Side-chain choices for a nanobody against a nuclear transport factor 2 family protein

A phenylalanine sits on a helix of the target, a nuclear transport factor 2 family protein, in a site that also takes in an alanine-rich loop and several strand residues. The binder is a nanobody. All structures and outcomes here are model predictions, and experiments might show different effects on binding.

Target sequence: MTAQATDRDAILRVAQDYVEGMLFADESRLRSAFHPQCRIIGHFRGELEWLSLDDFVGALLDAGPALAEGGTPVWDVQALDITGDAASLKVVDDYAEMRFTDYLSLLKIGGRWSIINKLYYLHD

Starting nanobody: QLQLVESGGGLVQPGGSLRLSCEASGSTSGIFKMAWYRQAPGKQRELVAWINGNGEQAYADSVKGRFTISRDNAKNTVYLQMNSLRPEDTAIYYCAAYEARSFGATVHWGKGTPVTVSS

Computed backbone of the complex, before any changes:
């Protein structure tokens, strides 16, 4: 098994923790996927958002789950590019009947991959 | 403006049934989840049940098997069928609608409909 294949699997597990953490309002999975200093950035209906992890997690916990237990998350990996300890991951995911494209930047710190930036686009 | 109007509350004997309705009107696009909460005097407001746009449902343990949430998407209306009512179900019942944000929600509340289960 190559080092990049191991990193690929780890990054995809981080993405799963992010998507499922968001859909099921699971704080521990969300915080395991993101670096504490990350930012969540994009336009929502024309308004710029530039949020901390605490703001992002807090809002998701306040809303509660968007899917019931046993519901099926809808998401798909579009591209993953790994160079050394840095990676760029593009996913399309559904949340609350909306579709997003996420550009996720990841960094390997102390042997662990974390999302350090989420840049999103809300589809019509 | 999103508006929520509850109806169907009232006085009922233990073991009886009531059906609550909540009609959402106005700007209803972006509502992905609707819920019933209740608040008894001197208590915190608690979740009773919710239903999402896919028809998935969840219930508080205290009402499982007795209460059923349902919706009519054509009318933007959610219902709570309450069976086998007990005095501890006495509360003001509130409808809530969750308007999607980029993540999380803005929660919109109705004015409430009182339910009294006589003892």
């Amino acid at each position: 098994m190559t080092a990049q294949a191991t990193d690929r699997d780890a990054i995809l597990r981080v993405a799963q923790d992010y998507v499922e953490g968001m859909l099921f309002a699971d704080e521990s999975r969300l915080r395991s996927a993101f670096h504490p200093q990350c930012r969540i950035i994009g336009h929502f209906r024309g308004e710029l958002e530039w949020l901390s992890l605490d703001d992002f997690v807090g809002a998701l916990l306040d809303a509660g789950p968007a899917l019931a237990e046993g519901g099926t998350p809808v998401w798909d990996v579009q591209a993953l590019d790994i160079t050394g300890d840095a990676a760029s991951l593009k996913v399309v995911d559904d949340y609350a009947e909306m579709r997003f494209t996420d550009y996720l930047s990841l960094l390997k710190i102390g042997g662990r991959w974390s999302i350090i930036n989420k840049l999103y686009y809300l589809h019509d | 403006q999103l508006q929520l109007v509850e109806s169907g509350g009232g006085l009922v004997q233990p073991g009886g049934s009531l059906r609550l309705s909540c009609e959402a009107s106005g700007s209803t696009s972006g509502i992905f989840k609707m819920a019933w909460y209740r608040q008894a005097p001197g208590k915190q407001r608690e979740l009773v049940a919710w239903i999402n746009g896919n028809g998935e449902q969840a219930y508080a343990d205290s009402v499982k098997g007795r209460f059923t949430i349902s919706r009519d998407n054509a009318k933007n209306t959610v219902y709570l069928q309450m069976n086998s009512l007990r005095p501890e179900d006495t509360a003001i019942y509130y409808c809530a609608a969750y308007e999607a944000r980029s993540f999380g929600a803005t929660v919109h509340w109705g004015k409430g409909t009182p339910v009294t289960v006589s003892s």

Numbering is sequential along each chain and follows no antibody scheme. In the starting nanobody, F32 and K33 of CDR1 meet target loops and the end of the helix. W50, N52 and E56 of CDR2 line the target loop from P65 to A68. CDR3 reaches the strands through A100, S102 and G104, and the helix through Y98 and F103. Each mutant is made from the best design so far, called the reference, and compared with it.

1. The first mutant combines Q to T at position 57 with F to G at position 103, and it ranks better. Binder residue 57 only grazes target A68 in either form. The binder's F103 rests against target F56 and L60, whereas glycine just brushes that patch. The ring may be too bulky there, but neither mutation is tested alone. Both are carried into the new reference.

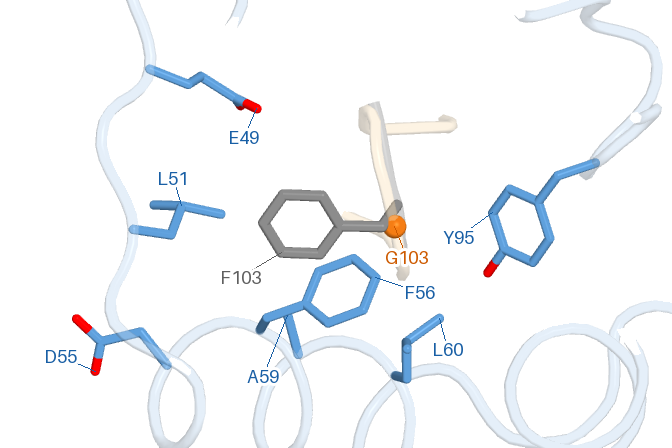
F to G at position 103, with the old side chain gray, the new residue orange and target residues, including F56, A59, L60 and Y95, blue. These views use one predicted model apiece and draw its polar contacts as dashes; some don't hold up in repeat predictions, and the text doesn't count them.

2. E to V at position 56 gives a large predicted loss. The glutamate lies against target A68 and hydrogen-bonds to its backbone. Valine cannot form that bond and keeps no lasting contact. The binder's F32 also loses its packing with target A66, A96 and E97, suggesting that the disturbance spreads beyond CDR2.

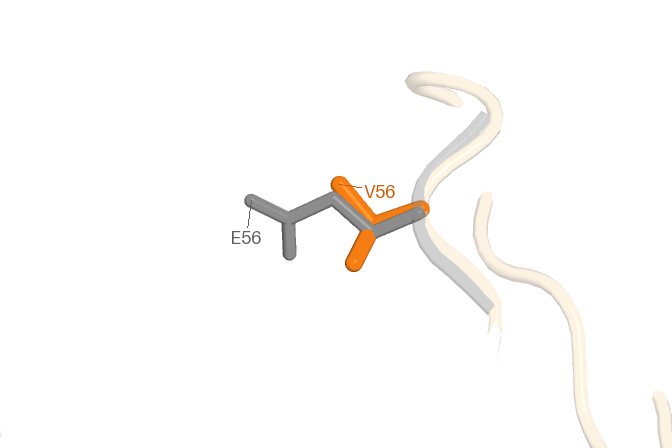
E to V at position 56, with the old binder laid onto the new pose and no target residue near enough to draw.

3. With R to T at position 101 and S to P at position 102, the nanobody ranks far worse. In the reference, R101 forms a salt bridge with target E49, while S102 hydrogen-bonds to the same glutamate and nestles among target F44, F100 and Y120. The mutant cannot be placed reliably. The missing charge, the missing serine hydroxyl or proline's rigid backbone could each contribute.

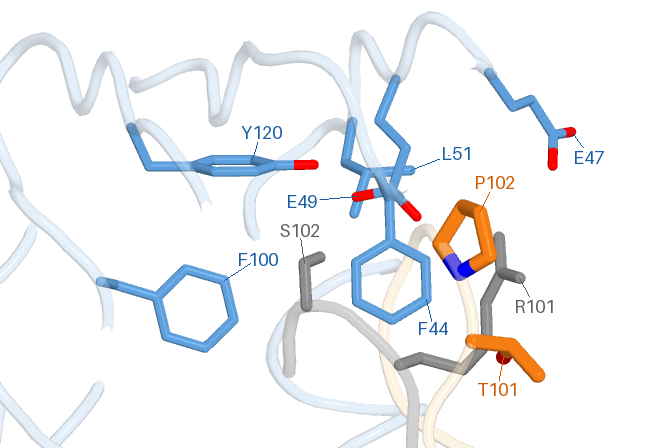
R to T at position 101 and S to P at position 102, laid onto the earlier pose near target F44, E49, F100 and Y120.

4. F to A at position 32 makes a much poorer predicted binder. The phenylalanine spans two target loops, touching A66 in one and A96 and E97 in the other. A methyl group probably cannot bridge that space, and the model finds no convincing complex.

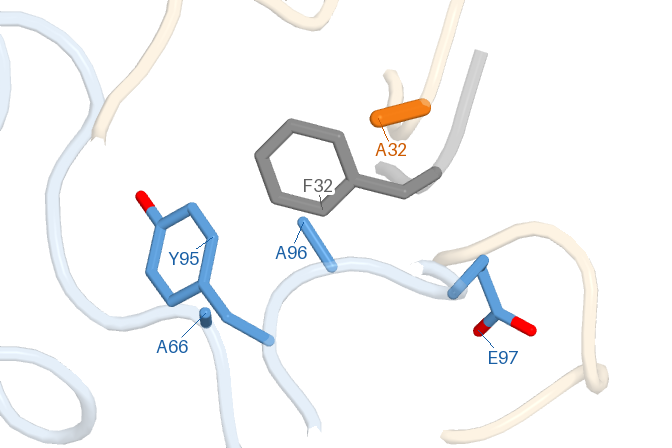
F to A at position 32, beside target A66, Y95, A96 and E97.

5. The mutant with V to Y at position 107 ranks far lower. This CDR3 valine makes only glancing contact with target D62, yet with tyrosine the binding mode becomes uncertain. So light a contact explains little, although a large ring may be hard to accommodate here.

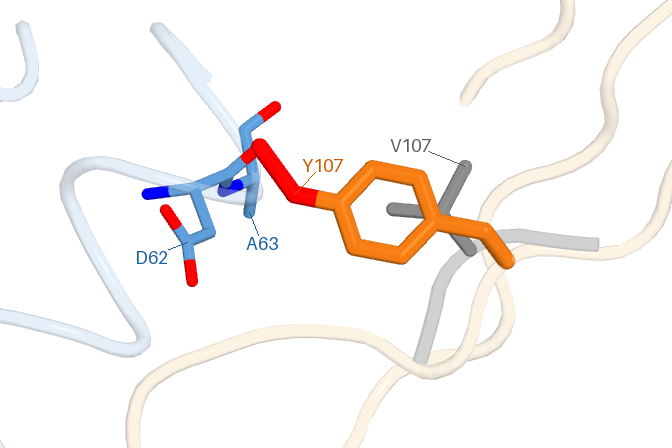
V to Y at position 107, near target D62 and A63.

6. R to T at position 101, now alone, brings a large predicted loss. Threonine is short and neutral, so it cannot reproduce the salt bridge to target E49, and no dependable pose emerges. This mutation is enough to cause a drop of the kind seen in mutant 3, which leaves the effect of the proline unresolved.

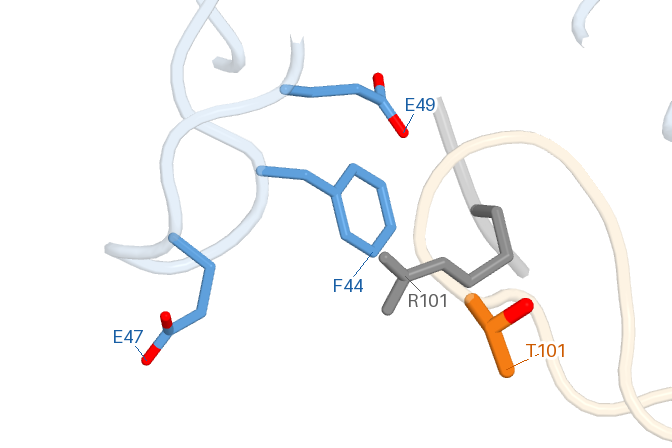
R to T at position 101, with target F44, E47 and E49.

7. After G to T at position 103, the design ranks far worse. Glycine lightly touches target F56, A59, L60 and Y95, while threonine only skims target L51 and A59. The added atoms buy no firm packing, and a polar side chain that branches close to the backbone may fit this mostly nonpolar spot badly.

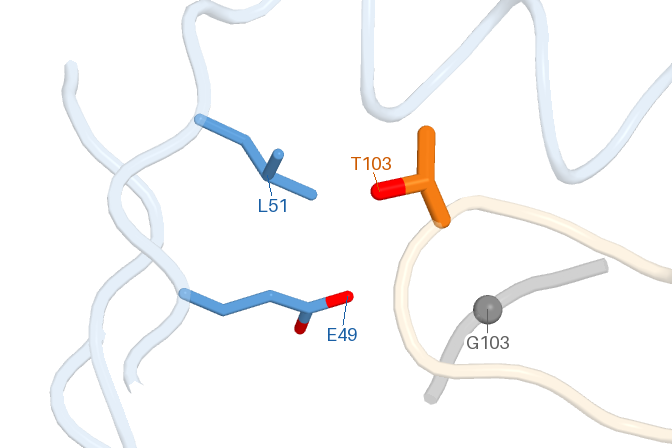
G to T at position 103, with the old binder laid onto the new pose near target E49 and L51.

8. Pairing K to T at position 33 with R to I at position 101 yields a much poorer predicted binder. The lysine donates hydrogen bonds to the backbone of target A63 and P65, and the arginine pairs with target E49. Both long, positive side chains are gone and the mutant's placement is unreliable, so the loss cannot be divided between them.

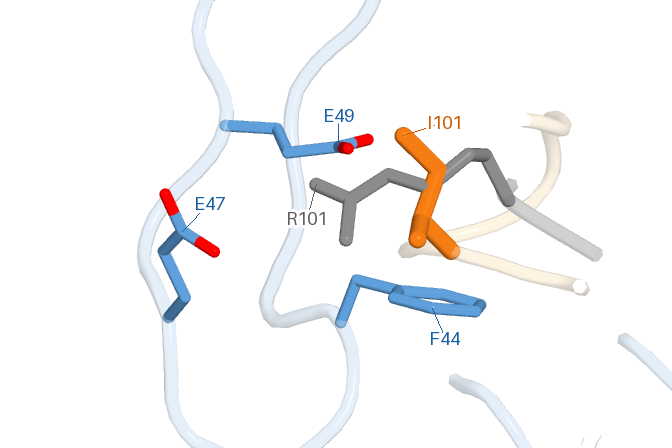
R to I at position 101, laid onto the earlier pose beside target F44, E47 and E49.

9. V to I at position 107 is a predicted gain. Isoleucine, like valine, only grazes target D62, so the contacts do not explain the result. One extra carbon may help support CDR3 without the bulk of the tyrosine in mutant 5. The new reference carries T57, G103 and I107.

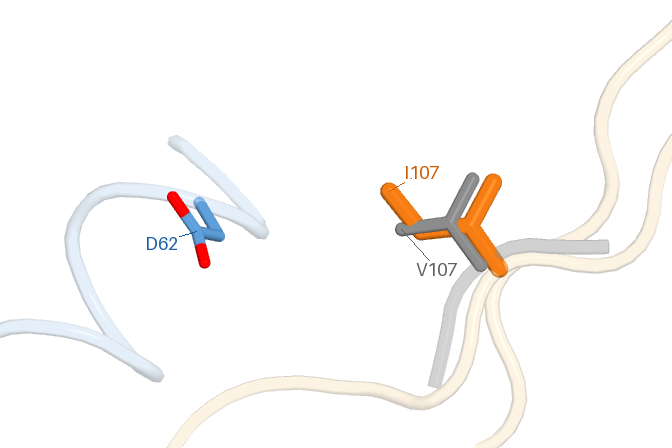
V to I at position 107, next to target D62.

10. W to F at position 50 ranks far lower than the updated reference. The tryptophan lies against target L67 and A68, whereas the phenylalanine mutant has no well-defined position on the target. An aromatic ring alone seems insufficient, perhaps because covering this loop takes the broader face of an indole.

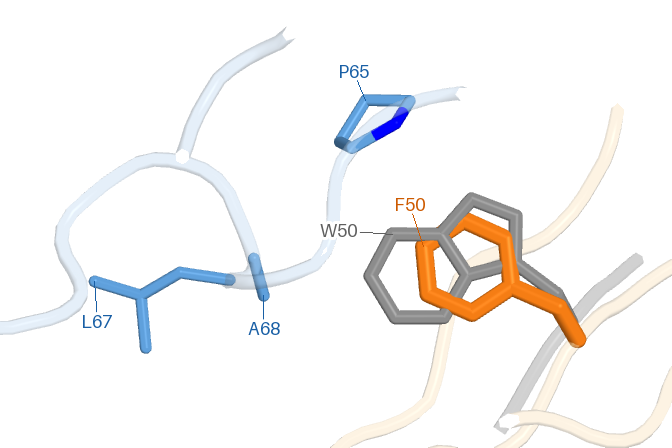
W to F at position 50, alongside target P65, L67 and A68.

11. Changing K to F at position 33 causes a large predicted loss. Lysine's amino group suits the backbone carbonyls of target A63 and P65, where the helix gives way to the loop. A phenyl ring has no donor to offer them, which may be why the model cannot settle on a complex.

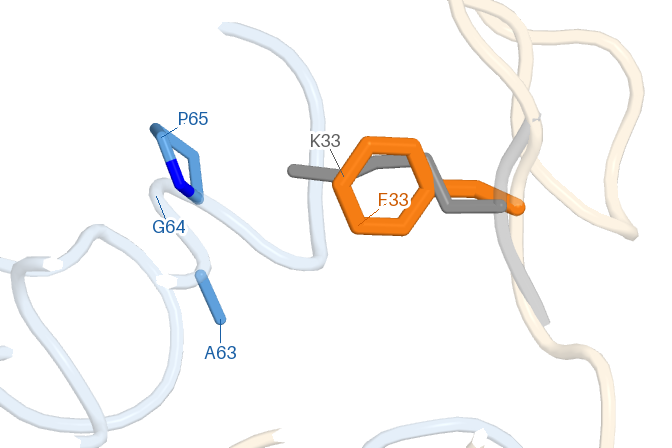
K to F at position 33, laid onto the earlier pose near target A63, G64 and P65.

12. With Y to H at position 98, the mutant is a far poorer predicted binder. Tyrosine presses against target A63, but histidine hardly reaches it. The smaller, more polar ring is probably a worse cover for the alanine's methyl group.

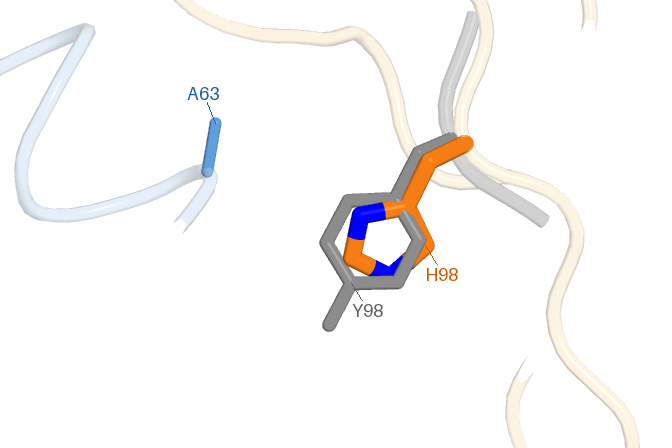
Y to H at position 98, beside target A63.

13. E to M at position 56 ranks much worse. Methionine keeps contact with target A68 and reaches target G71, but the backbone hydrogen bond disappears, as does packing between binder R101 and target F44. Taken with mutant 2, this suggests that nonpolar contact cannot replace the glutamate's hydrogen bond.

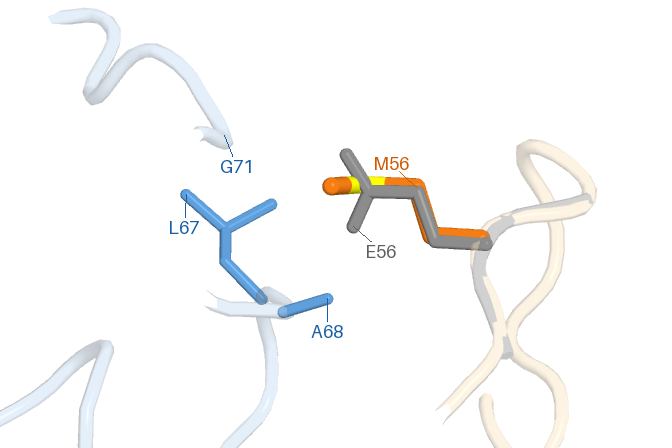
E to M at position 56, with target L67, A68 and G71.

14. The mutation W to L at position 50 gives a predicted loss. Leucine has no steady hold on the target, and the nanobody shifts. Binder A100 and R101 gain packing with target F44 and E49 respectively, and binder A105 forms a backbone hydrogen bond with target A59. These gains apparently fail to offset the lost tryptophan contacts and the loss of binder F32's packing with target A66, A96 and E97.

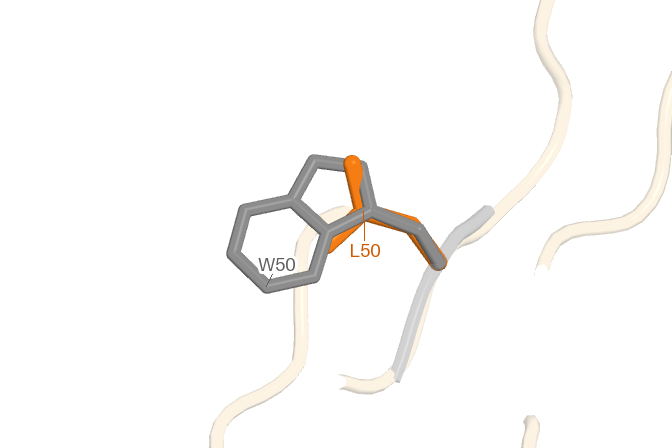
W to L at position 50, with the old binder laid onto the new pose and no target residue close enough to show.

15. A to V at position 105 ranks far lower. The alanine sits at the target helix, lightly touching A59 and A63, and with valine the predicted complex is no longer trustworthy. Two more methyl groups may crowd the helix or distort CDR3, since a light contact need not mean spare room.

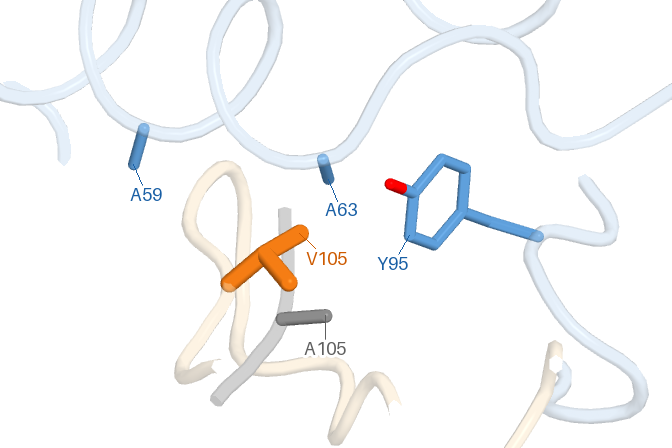
A to V at position 105, near target A59, A63 and Y95.

16. G to A at position 103 produces a better predicted binder. Where glycine merely brushes the helix, alanine sets its methyl group against target F56 and L60. Given the result with threonine, a small nonpolar side chain seems to suit this patch, and alanine may also make CDR3 less flexible. A103 joins T57 and I107 in the reference.

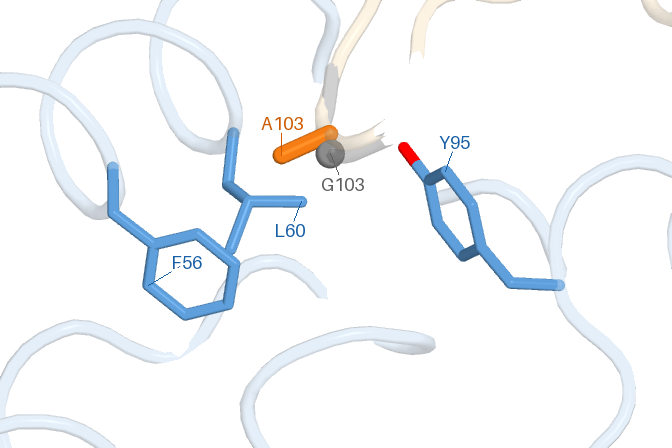
G to A at position 103, with target F56, L60 and Y95.

17. Together, R to Y at position 101 and A to F at position 105 bring a large predicted loss. In this reference the arginine leans on target F44, and the alanine grazes target A59 and A63. The double mutant cannot be positioned with confidence. Other mutations at each position also fare badly alone, so either ring could be responsible.

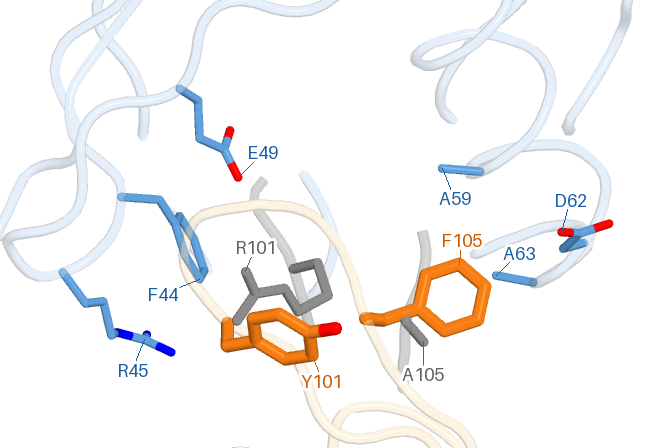
R to Y at position 101 and A to F at position 105, laid onto the earlier pose near target F44, E49, A59 and A63.

18. The mutant with N to V at position 52 ranks far worse. Asparagine hydrogen-bonds to the backbone of target A66, which valine only skims. The binder's W50 also trades its contact with target L67 for one with target P65, suggesting that the hydrogen bond helps align CDR2 along the loop.

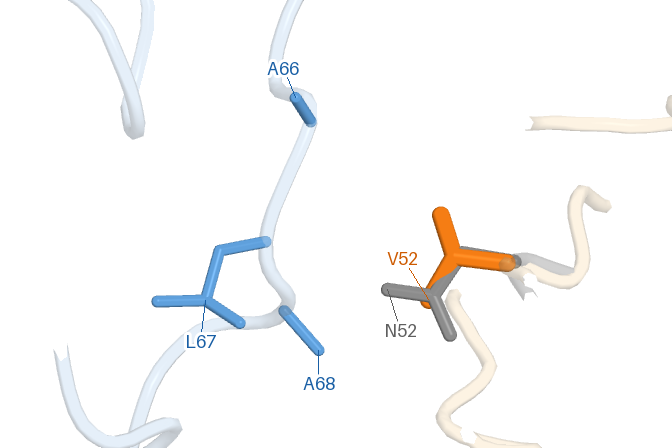
N to V at position 52, beside target A66, L67 and A68.

The best design overall is mutant 16, which ranks far higher than the start and has a confidently predicted interface. It differs from the start by Q to T at position 57, F to A at position 103 and V to I at position 107.

Final nanobody: QLQLVESGGGLVQPGGSLRLSCEASGSTSGIFKMAWYRQAPGKQRELVAWINGNGETAYADSVKGRFTISRDNAKNTVYLQMNSLRPEDTAIYYCAAYEARSAGATIHWGKGTPVTVSS

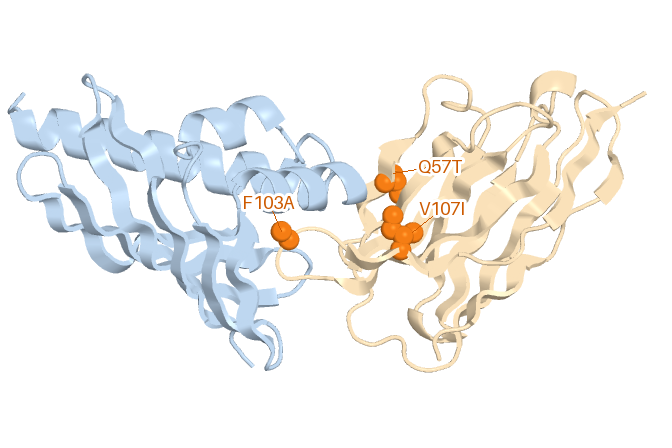
The whole final complex, with the target pale blue, the binder pale orange and the side chains that differ from the start as orange spheres.

Against this target, the predictions favor polar side chains that hydrogen-bond to its backbone: binder K33 to target A63 and P65, binder N52 to target A66, and binder E56 to target A68. Around these bonds they favor large aromatics, with binder F32 spanning two target loops, binder W50 covering target L67 and A68, and binder Y98 covering target A63.

In CDR3, they favor R101 and S102 facing target F44 and E49, and small residues toward the helix, namely alanine at 103 against target F56 and L60 and alanine at 105. Isoleucine is preferred at 107, while the contribution of T57 is unknown. The backbones of binder G53 and G104 also bond to target E97 and Y95, though neither glycine is varied. The changes to avoid, as modelled, are making the hydrogen-bonding side chains nonpolar, shrinking the aromatics at 32, 50 or 98, replacing R101, and placing branched side chains at 103 or 105 or tyrosine at 107.